Minibinder edits against acetyltransferase YpeA

The target, bacterial acetyltransferase YpeA: MTTDFQPIQDDDVAQVVKLWHSCDLTRPWNPPGEDIAQLRAHPTAEILVARNANACVASVAVGYDGHRGWAYYVATDPAFRNRGLGRAAMRAAEGWLTVRGVAKIQLMVRESNAAVIGFYGGLGYKDSGVRVLQKWLSPERARLCAEGTNGH

The starting binder: SRFEIVEVGERKAEREVAALAARPELEVAAMRRSYRGADILQVHAFRRDPRSPSRAGELIGSLYYDYNTRRAVIYGPELIELLLAALRR

Co-folded model of the target and the binder:
Amino acid sequence: MTTDFQPIQDDDVAQVVKLWHSCDLTRPWNPPGEDIAQLRAHPTAEILVARNANACVASVAVGYDGHRGWAYYVATDPAFRNRGLGRAAMRAAEGWLTVRGVAKIQLMVRESNAAVIGFYGGLGYKDSGVRVLQKWLSPERARLCAEGTNGH
Amino acid sequence: SRFEIVEVGERKAEREVAALAARPELEVAAMRRSYRGADILQVHAFRRDPRSPSRAGELIGSLYYDYNTRRAVIYGPELIELLLAALRR
């Protein structure tokens, strides 16, 4: 198994959706096909993937918004847990940003997810001490979110 | 981009997802998740690649069924065409 992370290619897209599905990272208000297309079209974003045979076994979406680096969609195939893939994904995202001169990487984790908070703590990530506030600008997406998941 | 919303009972929604999964030209990933009071069947449909059967082909669409509201959200024009009429019957 390789821990090499490379830019997503066209024939990886379906495999990445399968990976995100198995990691419970897909939501009605963020259709994964559209999110992948938008990330791939954005000039300072990339989806980095690790492959094993015919599958994508890990991913990270990394981007630079003109101020900070951000990571999203950090996924590790549940069948490949405890093989350092999550650490390797974050090292790849950090490297992608470092060569572009970005000084800080940020990400968001729900306060209730102690295991994931612990994982990032072990990689040197710290609580920034800020609240993330949000507002839907798309009424259609707001309706999908209001159907009872993470909107409130 | 394009999606449709349909009110549908859970038995019918599950039957139509099972029928979708039975189509030999498709690979369907389905998972039921409950969180924070929501109870969602998440479904992604892929075109099966006959040259590489262990590898998913193109994603043709997705369906999310909320067991609490009894609504299905269907993404993708091809999946909408396959499911919408059946779910409305």

All structures and binding effects here are computed rather than measured, so they may be mistaken.

1. When M31K+S52R is introduced into the starting binder, predicted binding improves greatly. K31 keeps the methionine's contact with target H21, hydrogen-bonds to the S22 backbone and forms a salt bridge with D24. In a binder loop, R52 reaches target D11, where serine made no lasting contact. Pairing cations with these acids probably helps, though I can't divide the credit. This mutant becomes the parent sequence.

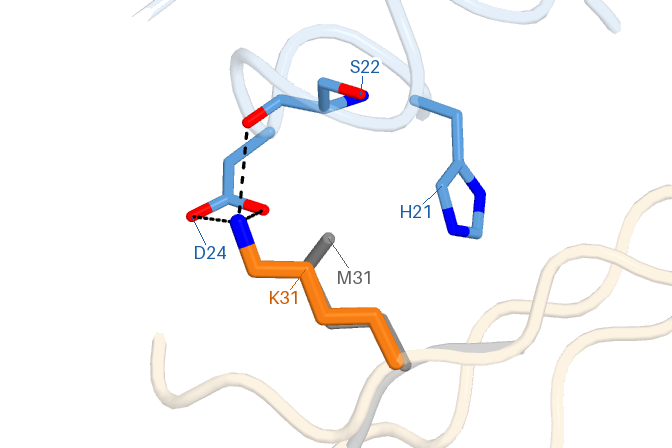
M31K beside target H21, S22 and D24, with the old side chain gray, the new one orange and target residues blue. Throughout, dashed lines are the polar contacts of just the one model drawn; the text follows the consensus of the predictions, so the two can differ.

2. Given F3V+Q42K, modelled binding drops. Valine loses the phenylalanine's hold on target E140 and L144. Q42 hydrogen-bonded to target H21, D24 and T26, whereas lysine bonds only to the T26 backbone and brings its charge near R27. Lost packing and repulsion are both plausible costs, and neither edit is kept.

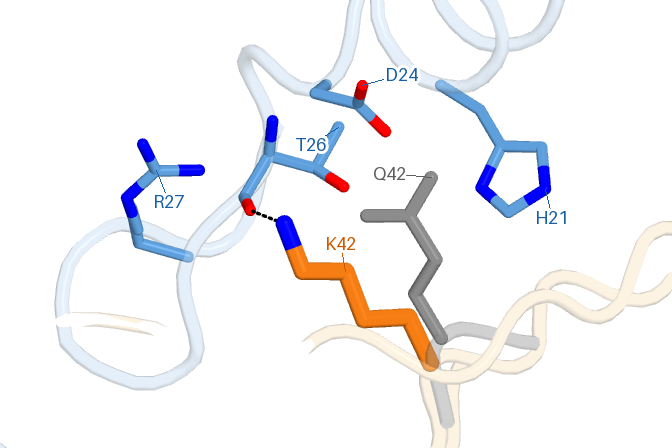
Q42K with target H21, D24, T26 and R27.

3. Here E27F+A30G lowers predicted binding. F27 lies against target K18 but cannot replace the glutamate's salt bridge to it. Binder position 30 only grazes target H21 either way, although glycine may loosen the strand. The parent sequence stands.

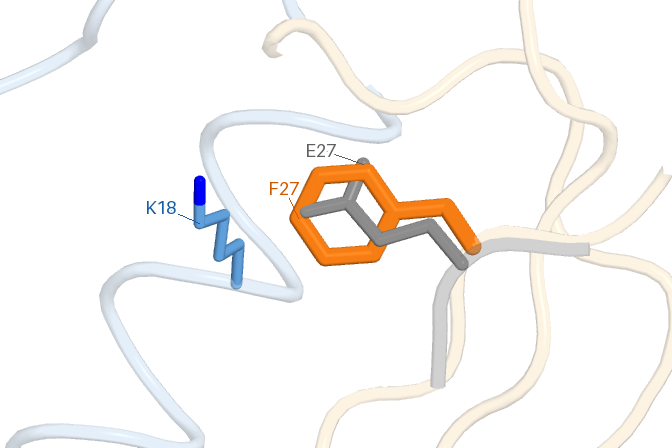
E27F next to target K18.

4. The model suggests that R2Q+E27K leaves affinity lower than before. Binder R2 only brushed target E34, so glutamine gives up little there. I suspect position 27, where the salt bridge to target K18 becomes a meeting of positive charges. Both edits are dropped.

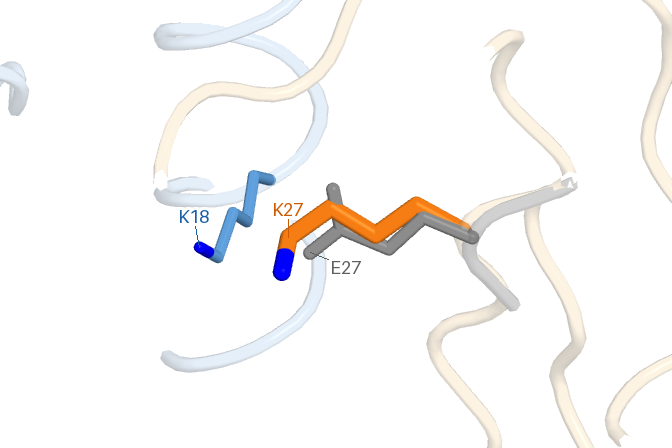
E27K next to target K18.

5. I'd call F3L+I40V+Q42K a predicted loser for binding. L3 still reaches target E140 but loses L144, and V40 hardly touches target G148. K42 again trades the glutamine's hydrogen bonds for a single backbone partner, target T26, and sits close to R27. That recurring charge conflict is suggestive, but position 3 has also changed both times. The parent sequence stays.

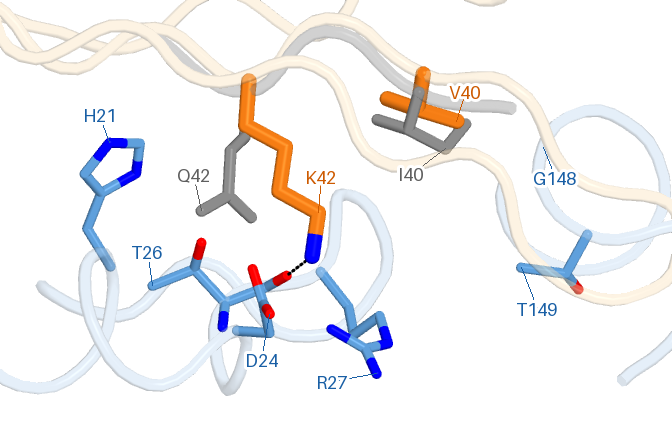
Q42K and I40V with target H21, D24, T26, R27, G148 and T149.

6. For the R55T+R71E+Y75R mutant, the computed strength of binding shrinks. Threonine gives up the arginine's salt bridge to target D11 and its hydrogen bonds to the D11 and N54 backbones. E71 faces target E147 with like charge, replacing a salt bridge. R75 keeps the hydrogen bond to the target's P28 backbone but loses the tyrosine's packing against that proline. Any of these could hurt, and none is retained.

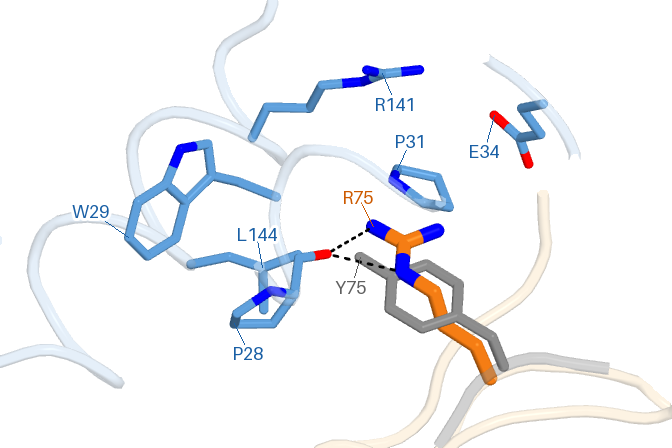
Y75R among target P28, W29, P31, E34, R141 and L144.

7. With S34R+Q42A+Y64F introduced, predicted binding improves. Binder position 34 has no stable contact before or after, and F64 covers target T26, R27 and P28 as tyrosine did. A42 abandons the glutamine's hydrogen bonds, while binder H44 gains one to target T26 and loses one to H21. The contacts don't really explain the gain, but they do suggest Q42's bonds are dispensable. This is the new parent sequence.

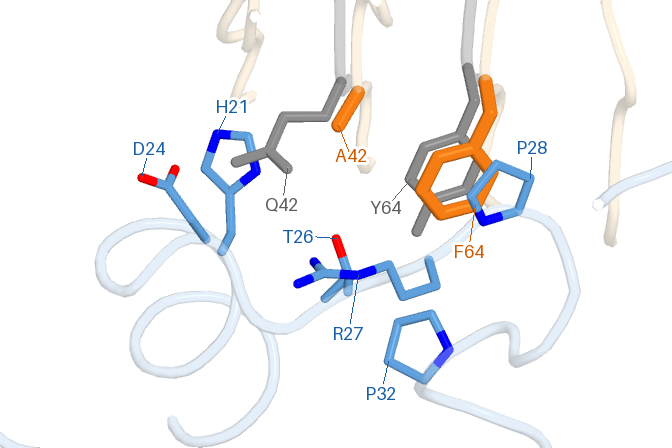
Y64F and Q42A with target H21, D24, T26, R27, P28 and P32.

8. Given R36Q+F46Y+V73Q, modelled binding drops sharply. Q36 relieves a like-charge pairing with target R110 but also loses the packing there. Y46 still covers target A14, V17 and K18, adding a hydrogen bond to the K18 backbone, and Q73 stays against target L144. My guess is that polar groups sit poorly on these greasy patches, though no edit is isolated. All are discarded.

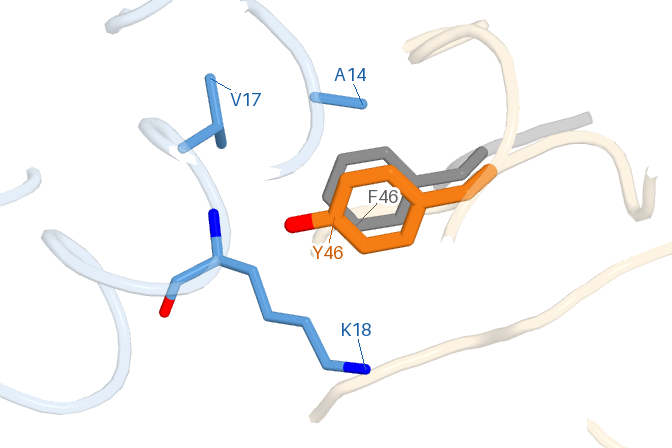
F46Y against target A14, V17 and K18.

9. Here K31Q+R55P greatly lowers predicted binding. Q31 loses the salt bridge to target D24 and the hydrogen bond to the S22 backbone. R55 bridged target D11 and D12, bonded to the D11 and N54 backbones and lay along Q15. Proline replaces all that with a contact to target K18, and may also reshape the binder loop. The parent sequence is unchanged.

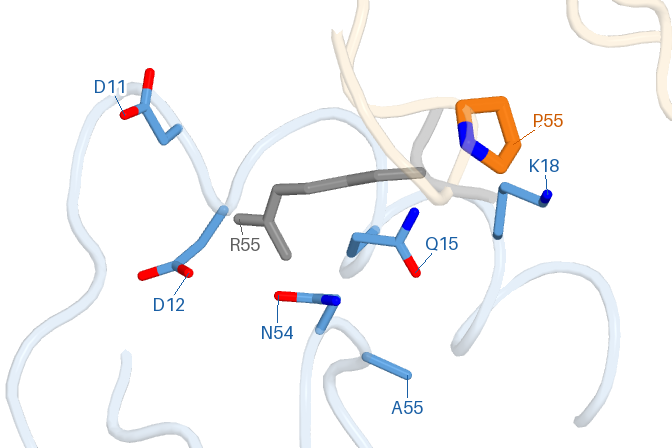
R55P with target D11, D12, Q15, K18, N54 and A55.

10. The model suggests that R36Y+R55N leaves affinity lower than before. Y36 preserves the packing against target R110 without the repulsion, which looks harmless. N55, however, has no lasting partner, and the salt bridges from binder R52 to target D11 and binder E27 to target K18 also vanish. Losing R55 seems the likelier cause. Neither edit goes forward.

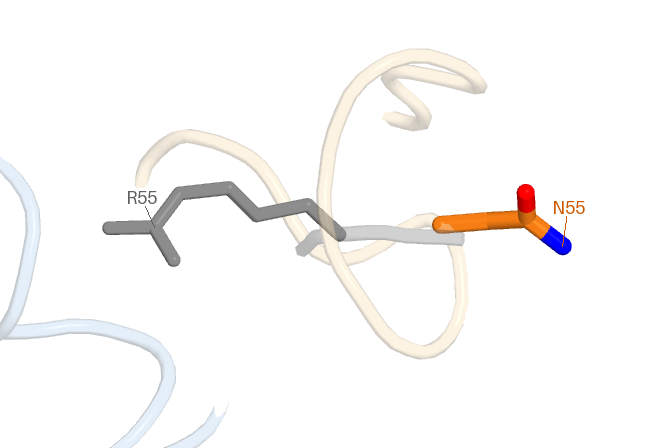
R55N with the old binder laid onto the new pose and no target residue close enough to draw.

11. I'd call F3I+K31G neutral for predicted binding. Isoleucine meets target E140 as phenylalanine does in this parent sequence. Glycine forfeits the lysine's bonds to target S22 and D24, but binder R33 picks up a salt bridge to D24, perhaps compensating. So K31 appears replaceable, which points toward R55P as the main cost in mutant 9. The edits are not adopted.

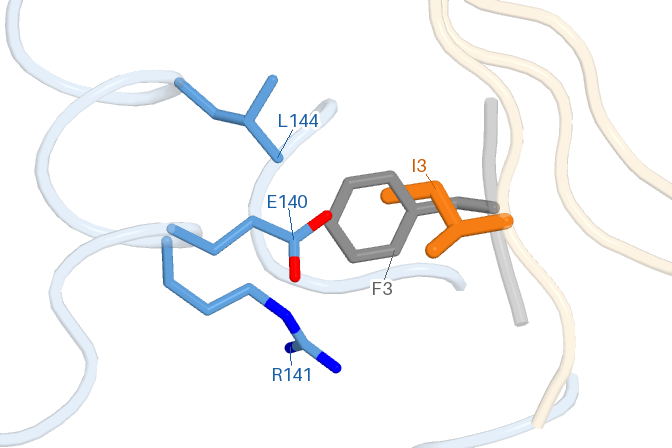
F3I near target E140, R141 and L144.

12. For the F46W+R55H mutant, the expected strength of binding shrinks. Tryptophan covers the same target residues as phenylalanine: A14, V17 and K18. Histidine, shorter than arginine and mostly uncharged, keeps none of R55's contacts, and binder E27 again loses its salt bridge to target K18. I lean toward the missing arginine as the explanation, without clearing the bulkier ring. The parent sequence remains.

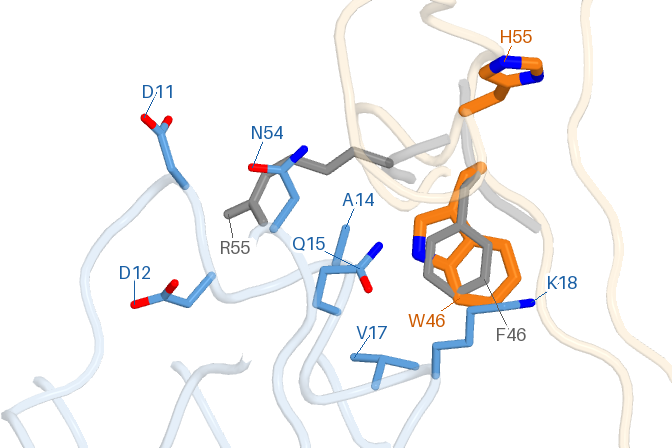
F46W and R55H with target D11, D12, A14, Q15, V17, K18 and N54.

13. When R33W+Y75K is introduced into the parent sequence, predicted binding declines. W33 rests against target D24 and R27, removing a like-charge pairing but sacrificing hydrogen bonds to the D24 and T26 backbones. K75 retains target P31 but loses both the packing and the backbone hydrogen bond at P28. An aromatic face probably suits these prolines better than a flexible chain. Both edits are set aside.

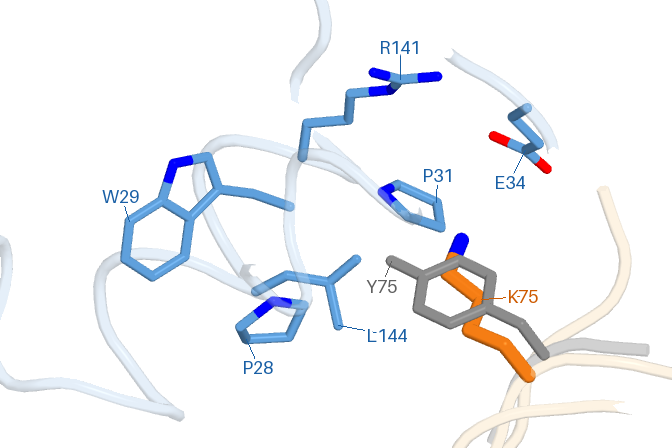
Y75K among target P28, W29, P31, E34, R141 and L144.

14. Given E27K+Y35F, modelled binding drops steeply. Lysine again removes the salt bridge to target K18, this time scarcely touching it. F35 sits more closely against target R27 than tyrosine did. The lost ion pair fits the earlier results at binder position 27, but the contacts don't account for so large a fall. We keep the parent sequence.

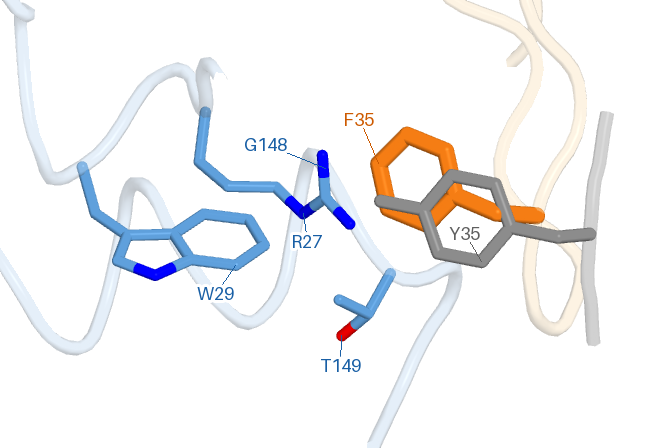
Y35F with target R27, W29, G148 and T149.

15. Here A38M+L59Y raises predicted binding. Methionine reaches target W29, which alanine did not engage. Y59 keeps the leucine's contact with target V17 and extends to A14 and G33. Both larger side chains plausibly bury more nonpolar surface, and they are carried forward together.

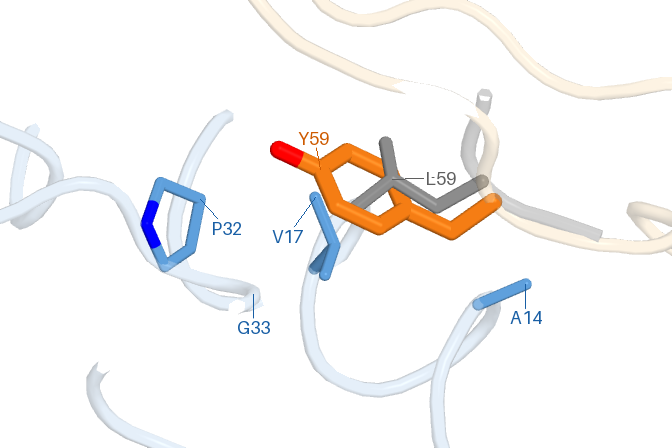
L59Y with target A14, V17, P32 and G33.

The best design overall is mutant 15, which carries M31K+S34R+A38M+Q42A+S52R+L59Y+Y64F and is predicted to bind far better than the start, with a confidently modelled interface.

Its sequence: SRFEIVEVGERKAEREVAALAARPELEVAAKRRRYRGMDILAVHAFRRDPRRPSRAGEYIGSLFYDYNTRRAVIYGPELIELLLAALRR

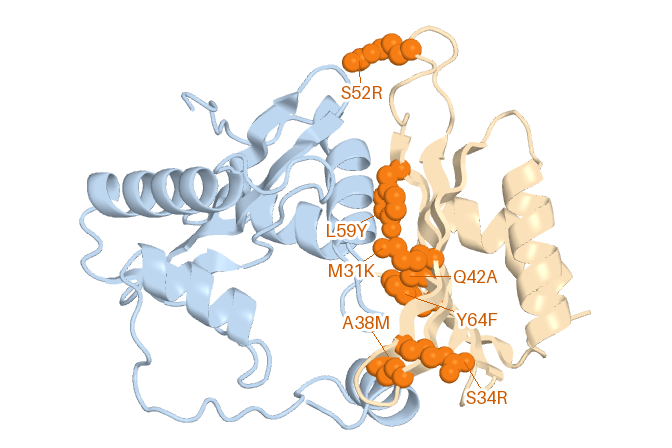
The final complex, target pale blue and binder pale orange, with side chains that differ from the start as orange spheres.

Since every edit came in company, the preferences at single positions are inferences. The predictions favor complementary charges: binder R55 and R52 at target D11 and D12, E27 at target K18, R71 at target E147, and a cation from K31 or R33 at target D24. The case is strongest for R55 and E27, as every mutant replacing either is predicted to bind worse.

They also favor largely nonpolar cover: binder F46 and Y59 over target A14 and V17, F64 and Y75 around target P28, M38 on target W29, and F3 and V73 by target L144. Binder H44 lies among target V17, H21, T26 and P32, though it is never varied. Position 42 can be as small as alanine, and position 31 tolerates glycine, at least alongside F3I.

What the predictions argue against is lysine at binder position 27 or 42, glutamate at 71, a shorter side chain at 55, a flexible cation in place of Y75 and, more tentatively, added polarity at 46 or 73.